A site that mixes a β-strand, hydrophobic side chains and many charges poses a chemical problem: a binder must cover nonpolar surface while compensating for the water it strips from polar groups. The target here, a YCII-related domain-containing protein from Ignavibacteriota, presents such a site to a nanobody.

Target sequence, which may be one domain of the protein: MHFIIIARDFKDEKALERRMAARTEHLKNADKLREEGKLVYAAALLNEEGKMAGSIMAVNFDSEAELNETWIKNEPYVLGKVWETVEINKAAPAPVTQDRK

Starting nanobody: QVQLVESGGGLVQAGDSLTLSCAASGRGYIIFVTGWFRQHPGKEREFVASIEAVGGSTYYADSVKGRFTISRDDVKNMVYLQMNSLKPEDTAVYYCAAGIRFGALLRPEEFDYWGQGTQVTVSS

Folding the sequences together gives this model.
Amino acid sequence: MHFIIIARDFKDEKALERRMAARTEHLKNADKLREEGKLVYAAALLNEEGKMAGSIMAVNFDSEAELNETWIKNEPYVLGKVWETVEINKAAPAPVTQDRK
Amino acid sequence: QVQLVESGGGLVQAGDSLTLSCAASGRGYIIFVTGWFRQHPGKEREFVASIEAVGGSTYYADSVKGRFTISRDDVKNMVYLQMNSLKPEDTAVYYCAAGIRFGALLRPEEFDYWGQGTQVTVSS
């Protein structure tokens, strides 16, 4: 099942610092999800100043329960207090995005 | 939206045990914390217990420590409140609450979604 994940960072003055501190482990985890066929697309969401303030991720899991248990509980941006909220949306990818490299 | 439905309330005798259940459905957010609050007639809602989704840490009001236990079943999307050694003072409407913002813990304003409540009545 496809999901669009929209995460918003904390808004305190140290939030970006925490994101940068966790970023290496977050990217390693994203690489692992990609190798398992579970990550389709990921991007940082930027604020008006061009600084990272959230994340969007298009992912594949069998269920929301699997997504929570196998990914979110160990996600470096969750454990590192980077993401304040995580919105989960079931999604159907459009055909135009198929086979793009 | 997150929808919460409590069950398991009822009338019991002092000293009895009771288990409340909270079922979460209609997701759209990760739930970082689930809590139980209770409201006595004419009073404000008061904190009873909470459990974090990450790490599984539990927190209890002093009035229920040692008697109540909160737990999760992530497969069933359920949170339970086991209430042992019930007292007449535990008589209240019990509410399940969920926080979608990381860091919610004890205060009612930290929780974003609420159930309709289940009545627990403990007779002498």

All structures and binding outcomes described here are computed predictions, not measurements. Residues are numbered sequentially along each chain, not by an antibody convention.

The site comprises the target's strand from Glu84 to Ile88, helical residues including Glu64, Asn68, Ile72, Lys73 and Val78, and loop residues such as Phe10 and Lys81. At the start, the nanobody's Gly28 and Ile30 in CDR1 and Phe102 in CDR3 form backbone hydrogen bonds with target Ile88, Val86 and Glu84, respectively. Each mutant is built on, and compared with, the best design so far, called the working design.

The substitution I100L, in CDR3, is predicted to be strongly deleterious. The binder's Ile100 only grazes target Glu84 and Thr85, yet with leucine the nanobody cannot be placed reliably. Such light contacts do not explain the loss; isoleucine's particular shape may support the loop.

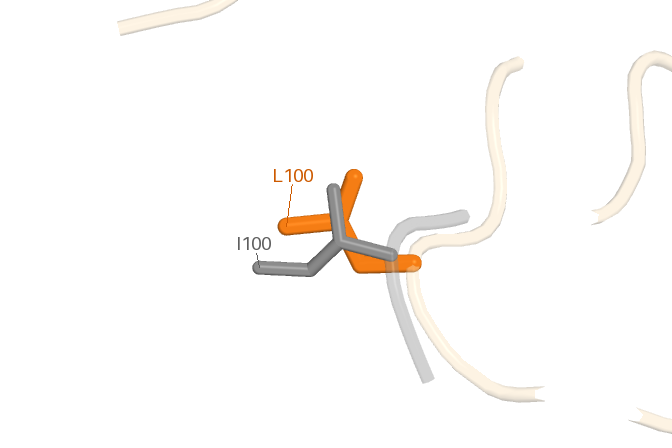
I100L, with the old side chain gray and the new one orange; target residues, blue in close-ups, are too distant to be drawn here. Here and below, any dashes link polar atoms that lie close in one sampled model; the text counts only contacts that most of the models share.

With I30P in CDR1, the mutant ranks far lower. The binder's Ile30 nestles against target Ile72, Val86 and Ile88, besides pairing with the Val86 backbone. Proline has no amide hydrogen to donate and restricts the main chain, which could explain why no dependable binding arrangement emerges.

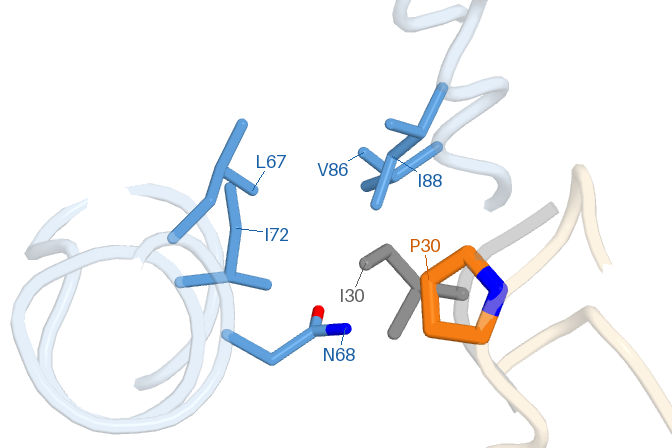
I30P beside target Leu67, Asn68, Ile72, Val86 and Ile88.

A53W, in CDR2, is a predicted gain. Alanine has no lasting contact with the target, whereas tryptophan lies against its helical residues Asn68, Ile72 and Lys73. The broad indole ring probably covers nonpolar surface that a methyl group cannot reach, including the hydrocarbon part of the lysine. Trp53 joins the working design.

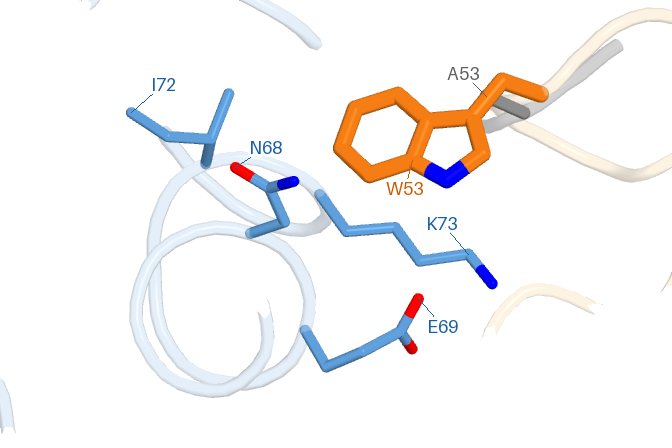
A53W with target Asn68, Glu69, Ile72 and Lys73.

The CDR1 substitution V33T is computed to be favorable and is carried forward. Neither valine nor threonine touches the target consistently, although the binder's Tyr29 regains a contact with target Val86 seen at the start. Threonine keeps valine's branched shape while replacing a methyl with a hydroxyl, so an indirect effect on the loop seems likely.

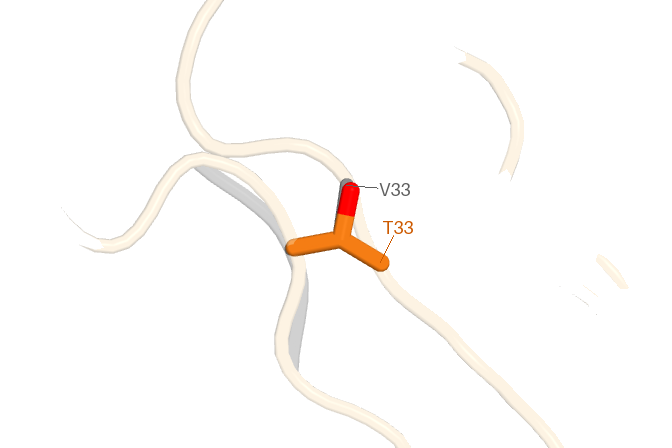
V33T, with no target residue near enough to be drawn.

Combining G28S and Y29H in CDR1 with I100G and R101Y in CDR3 gives a large predicted loss. All the original residues lie along the target strand, from binder Gly28 at target Ile88 to binder Arg101 at target Glu84. The mutant has no trustworthy bound structure, and the damage cannot be assigned to any one substitution.

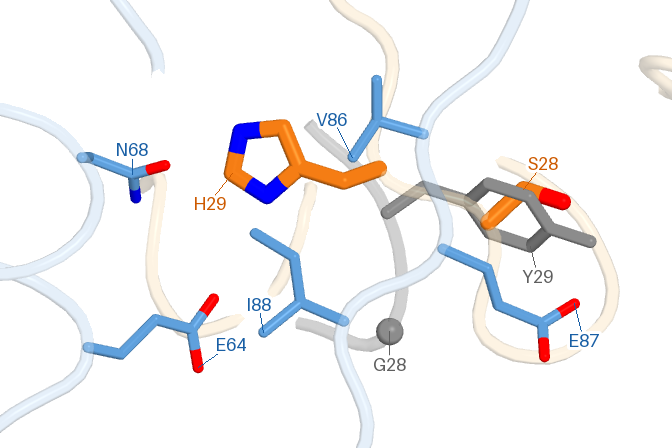
Y29H and G28S near target Glu64, Asn68, Val86, Glu87 and Ile88.

Y29I, in CDR1, ranks lower. Tyrosine rests on target Val86 and Glu87, while isoleucine keeps only Glu87, and the binder's Phe102 stops packing against target Glu84. A flat ring may lie along the strand more comfortably than a branched aliphatic group.

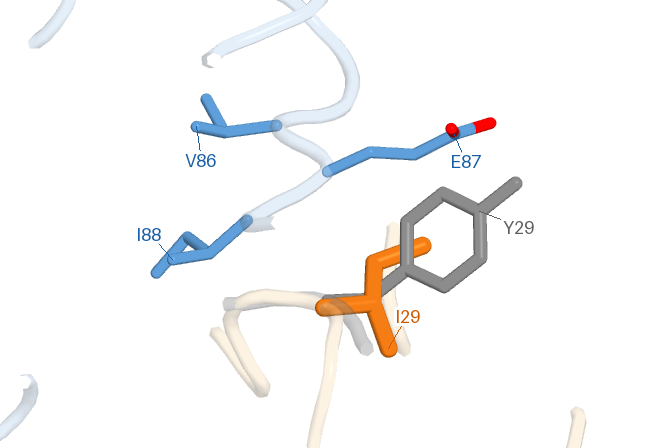
Y29I alongside target Val86, Glu87 and Ile88.

The mutant carrying Y29K, I30F, W53Y and I100Y is computed to be highly unfavorable. These substitutions span all the CDRs and leave the complex without a reliable geometry. Phenylalanine might crowd the space between target Ile72, Val86 and Ile88, and tyrosine offers the helix a smaller ring than tryptophan, but neither effect is isolated.

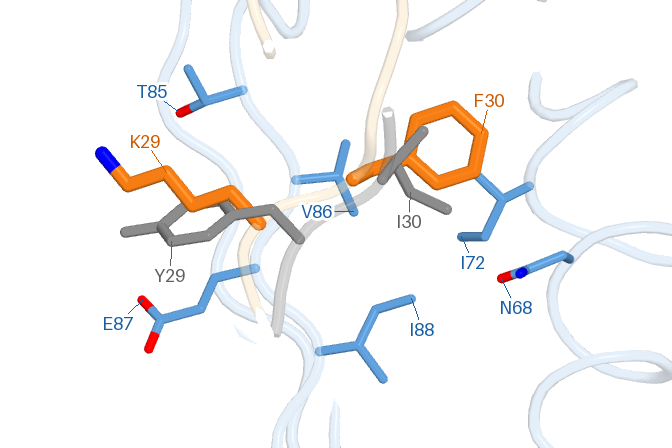
I30F and Y29K, with the mutant laid onto the earlier design's pose, near target Asn68, Ile72 and Thr85 to Ile88.

On its own, F32L in CDR1 makes the modelled interface deteriorate sharply. The binder's Phe32 sits against target Val78 and Val86, linking helix and strand, and with leucine no convincing placement is found. Hydrophobicity alone appears insufficient here; the ring's reach and flatness probably matter too.

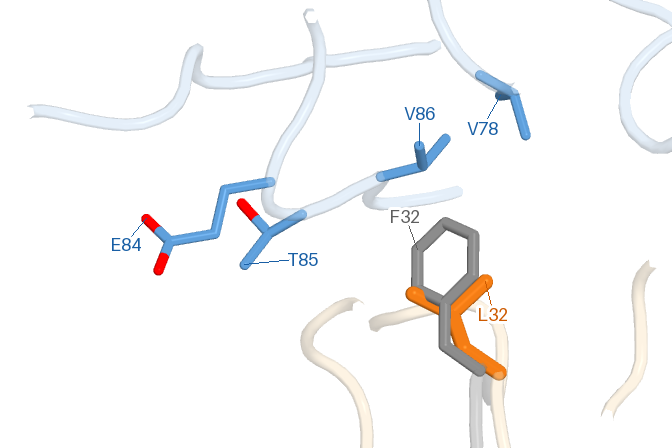
F32L with target Val78, Glu84, Thr85 and Val86.

Together, R27K, G28D and I30A in CDR1 and I100V in CDR3 rank far lower. The backbone bonds to target Ile88 and Val86 survive, and binder positions 27 and 100 remain in light contact. Ala30, however, loses isoleucine's packing against target Ile72, Val86 and Ile88, and binder Tyr29 loses its contact with Val86. An unfilled space is a plausible cause, as is an added aspartate near an acidic site.

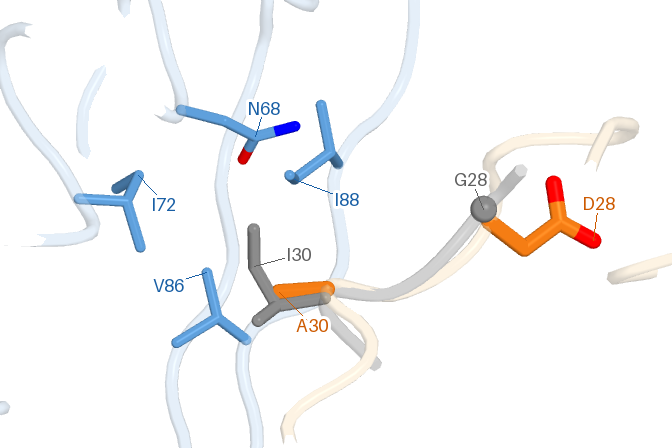
I30A and G28D beside target Asn68, Ile72, Val86 and Ile88.

R27H, in CDR1, is predicted to be neutral. The binder's Arg27 forms a salt bridge with target Glu64 at the start but only brushes it in the working design. Histidine makes a hydrogen bond to that glutamate, perhaps gaining no more than it gives up in bonds to water. The working design keeps arginine.

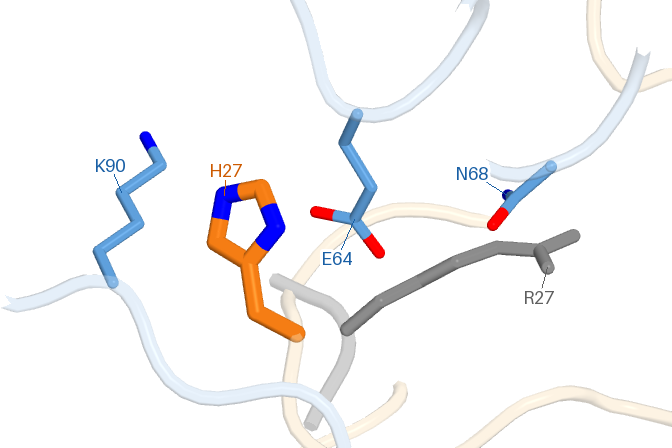
R27H near target Glu64, Asn68 and Lys90.

F32Y brings a large predicted loss. The new CDR1 ring still meets target Val78 but no longer Val86, and packing also lapses between binder Tyr29 and target Val86 and between binder Phe102 and target Glu84. The added hydroxyl may be hard to accommodate in this nonpolar spot. Taken with leucine, this suggests a close fit to phenylalanine.

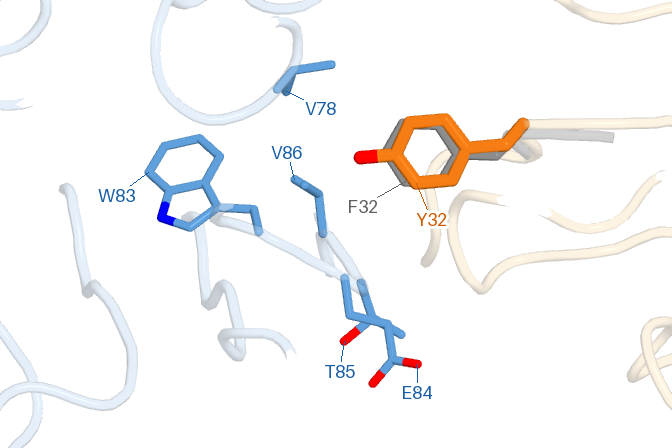
F32Y among target Val78, Trp83, Glu84, Thr85 and Val86.

The Y29H mutant ranks about level with the working design and is not adopted. Histidine stays against target Glu87 while giving up Val86, and binder Phe32 loses its contact with target Val78. Since isoleucine also gives up Val86 but ranks lower, a planar ring may count for more than that particular contact.

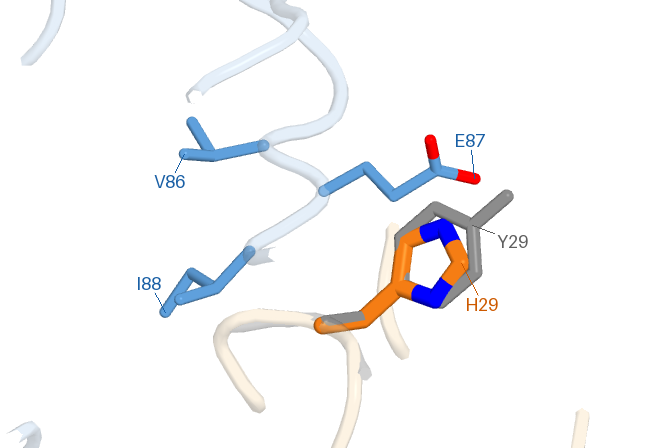
Y29H alongside target Val86, Glu87 and Ile88.

A mutant with Y29F, W53A, F102V and A104L is predicted to be deleterious. Back at alanine, binder position 53 merely skims target Lys73. In CDR3, Val102 retains target Phe10 and the backbone bond to Glu84 but sheds packing against Val78, Lys81 and Glu84, while position 104 still makes no stable contact. Binder Phe29 keeps only target Glu87, and binder Phe32 picks up target Ile72. Removing tryptophan probably contributes, given its earlier benefit alone.

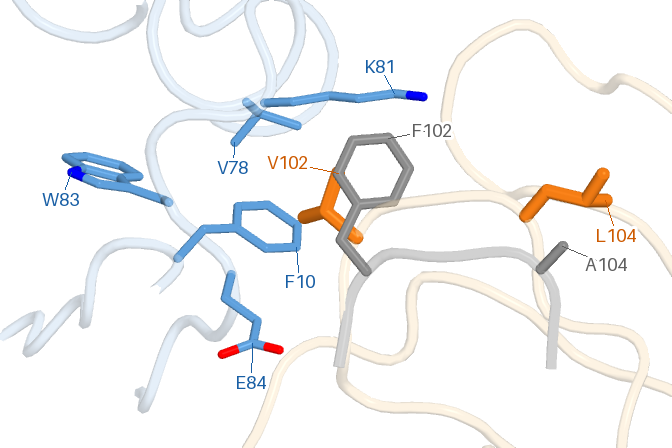
F102V and A104L with target Phe10, Val78, Lys81, Trp83 and Glu84.

With R27N, G28Y and F32R in CDR1 and R101S in CDR3, the modelled interface deteriorates severely. No credible complex remains to inspect. Arginine at binder position 32 would bring a charge to target Val78 and Val86, and serine lacks the long chain that Arg101 lays against target Glu84, though the individual costs are unknown.

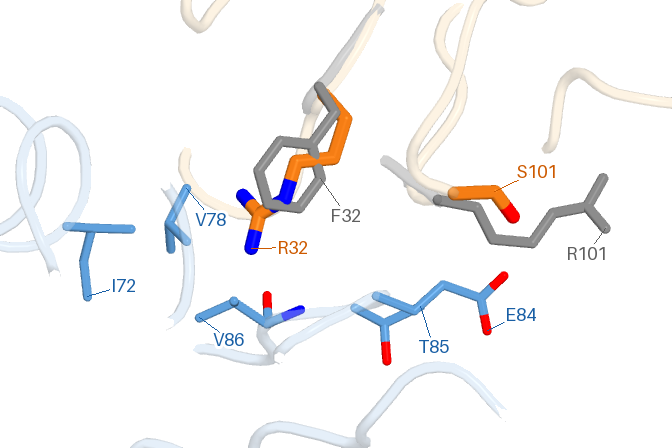
F32R and R101S, with the mutant laid onto the earlier design's pose, near target Ile72, Val78 and Glu84 to Val86.

Y29S is computed to be unfavorable. Where tyrosine lies firmly on target Val86 and Glu87, serine makes only glancing contact with these and Ile88. A hydroxyl without the ring apparently covers too little of the strand.

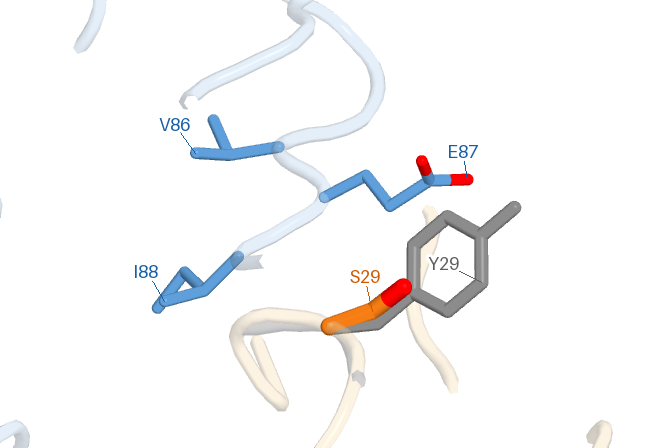
Y29S beside target Val86, Glu87 and Ile88.

Y29F leaves the ranking essentially unchanged, so tyrosine stays. Like histidine, phenylalanine keeps target Glu87 but not Val86, and binder Phe32 again loses target Val78. Tyrosine's hydroxyl thus seems dispensable, and the single substitutions at this position all fit a preference for an aromatic ring.

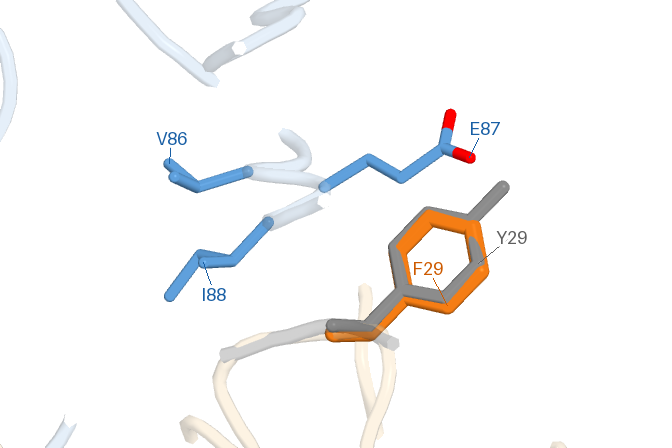
Y29F with target Val86, Glu87 and Ile88.

The combination of R27H and I30T in CDR1 with F102V and P108A in CDR3 is predicted to be beneficial, and all four enter the working design. Thr30 preserves the backbone bond to target Val86 and the contact with Ile72, trading packing against Val86 and Ile88 for packing and a hydrogen bond with Asn68. A branched side chain bearing a hydroxyl may suit this border between polar and nonpolar surface.

In the same mutant, Val102 gives up target Val78 and Lys81 but holds Phe10 and Glu84, including the backbone bond. His27 only grazes target Glu64, and binder position 108 has no persistent contact before or after. Elsewhere, binder Phe32 gains target Ile72, and binder Ile100 settles against target Thr85. No single substitution can be given the credit.

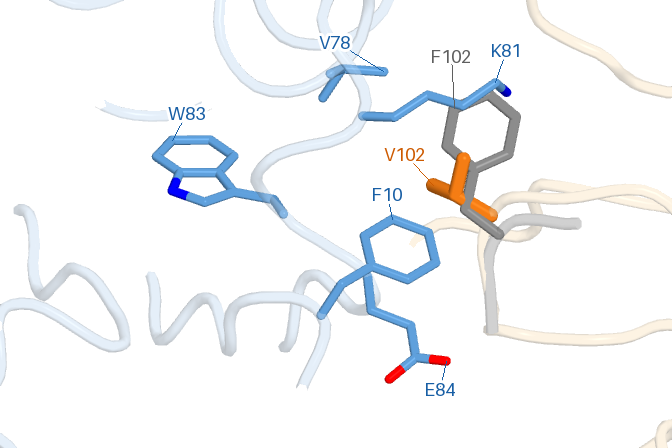
F102V among target Phe10, Val78, Lys81, Trp83 and Glu84.

G28S, in CDR1, ranks lower than this new working design. The backbone bond to target Ile88 persists and binder Tyr29 even gains target Thr85, so the contacts do not account for the result. Glycine may permit a backbone conformation that is costly for residues with a side chain.

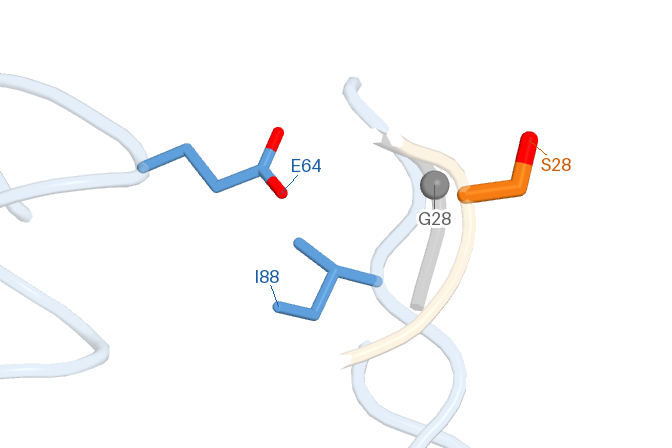
G28S near target Glu64 and Ile88.

At the same position, G28R is a predicted loss. Arginine keeps the backbone bond to target Ile88 and adds a salt bridge with Glu87, but binder Thr30 no longer packs against target Asn68. As with serine, the loop may miss glycine's freedom, and the charge pair apparently does not compensate.

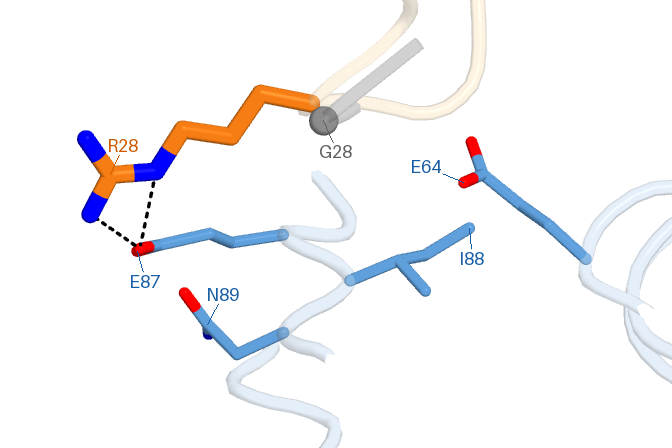
G28R with target Glu64, Glu87, Ile88 and Asn89.

The best design overall carries R27H, I30T, V33T, A53W, F102V and P108A. It ranks far higher than the starting nanobody, and its interface is predicted with confidence, though whether it really binds is unknown.

Final sequence: QVQLVESGGGLVQAGDSLTLSCAASGHGYTIFTTGWFRQHPGKEREFVASIEWVGGSTYYADSVKGRFTISRDDVKNMVYLQMNSLKPEDTAVYYCAAGIRVGALLRAEEFDYWGQGTQVTVSS

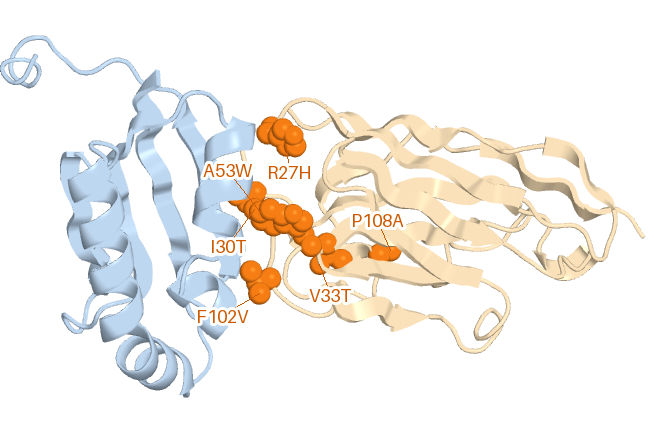
The whole final complex, with the target pale blue, the binder pale orange and the side chains that differ from the start as orange spheres.

Against this target, the predictions favor a binder that pairs with the strand backbone, through binder positions 28, 30 and 102 to target Ile88, Val86 and Glu84. Position 28 does best as glycine. Position 30 suits a β-branched residue, either isoleucine or, in the combination tested, threonine reaching target Asn68. Position 102 can meet target Phe10 with either phenylalanine or valine.

Around that pairing, the favored binder has an aromatic ring at 29 over target Glu87, phenylalanine at 32 against target Ile72, Val78 and Val86, and tryptophan at 53 across target Asn68, Ile72 and Lys73. The binder's Thr33 and Ile100 are worth keeping, although direct contact does little to explain their value. In the final model, binder Arg101 also rests on target Glu84, binder Val54 meets target Val78, and framework Asp74 forms a salt bridge with target Lys73, but none of these is tested alone.

The predictions argue against proline at binder position 30, leucine or tyrosine at 32, leucine at 100, small or aliphatic residues at 29, and adding a side chain at 28. They favor close-fitting shape and an undisturbed backbone pairing over extra polar bonds to the target's glutamates.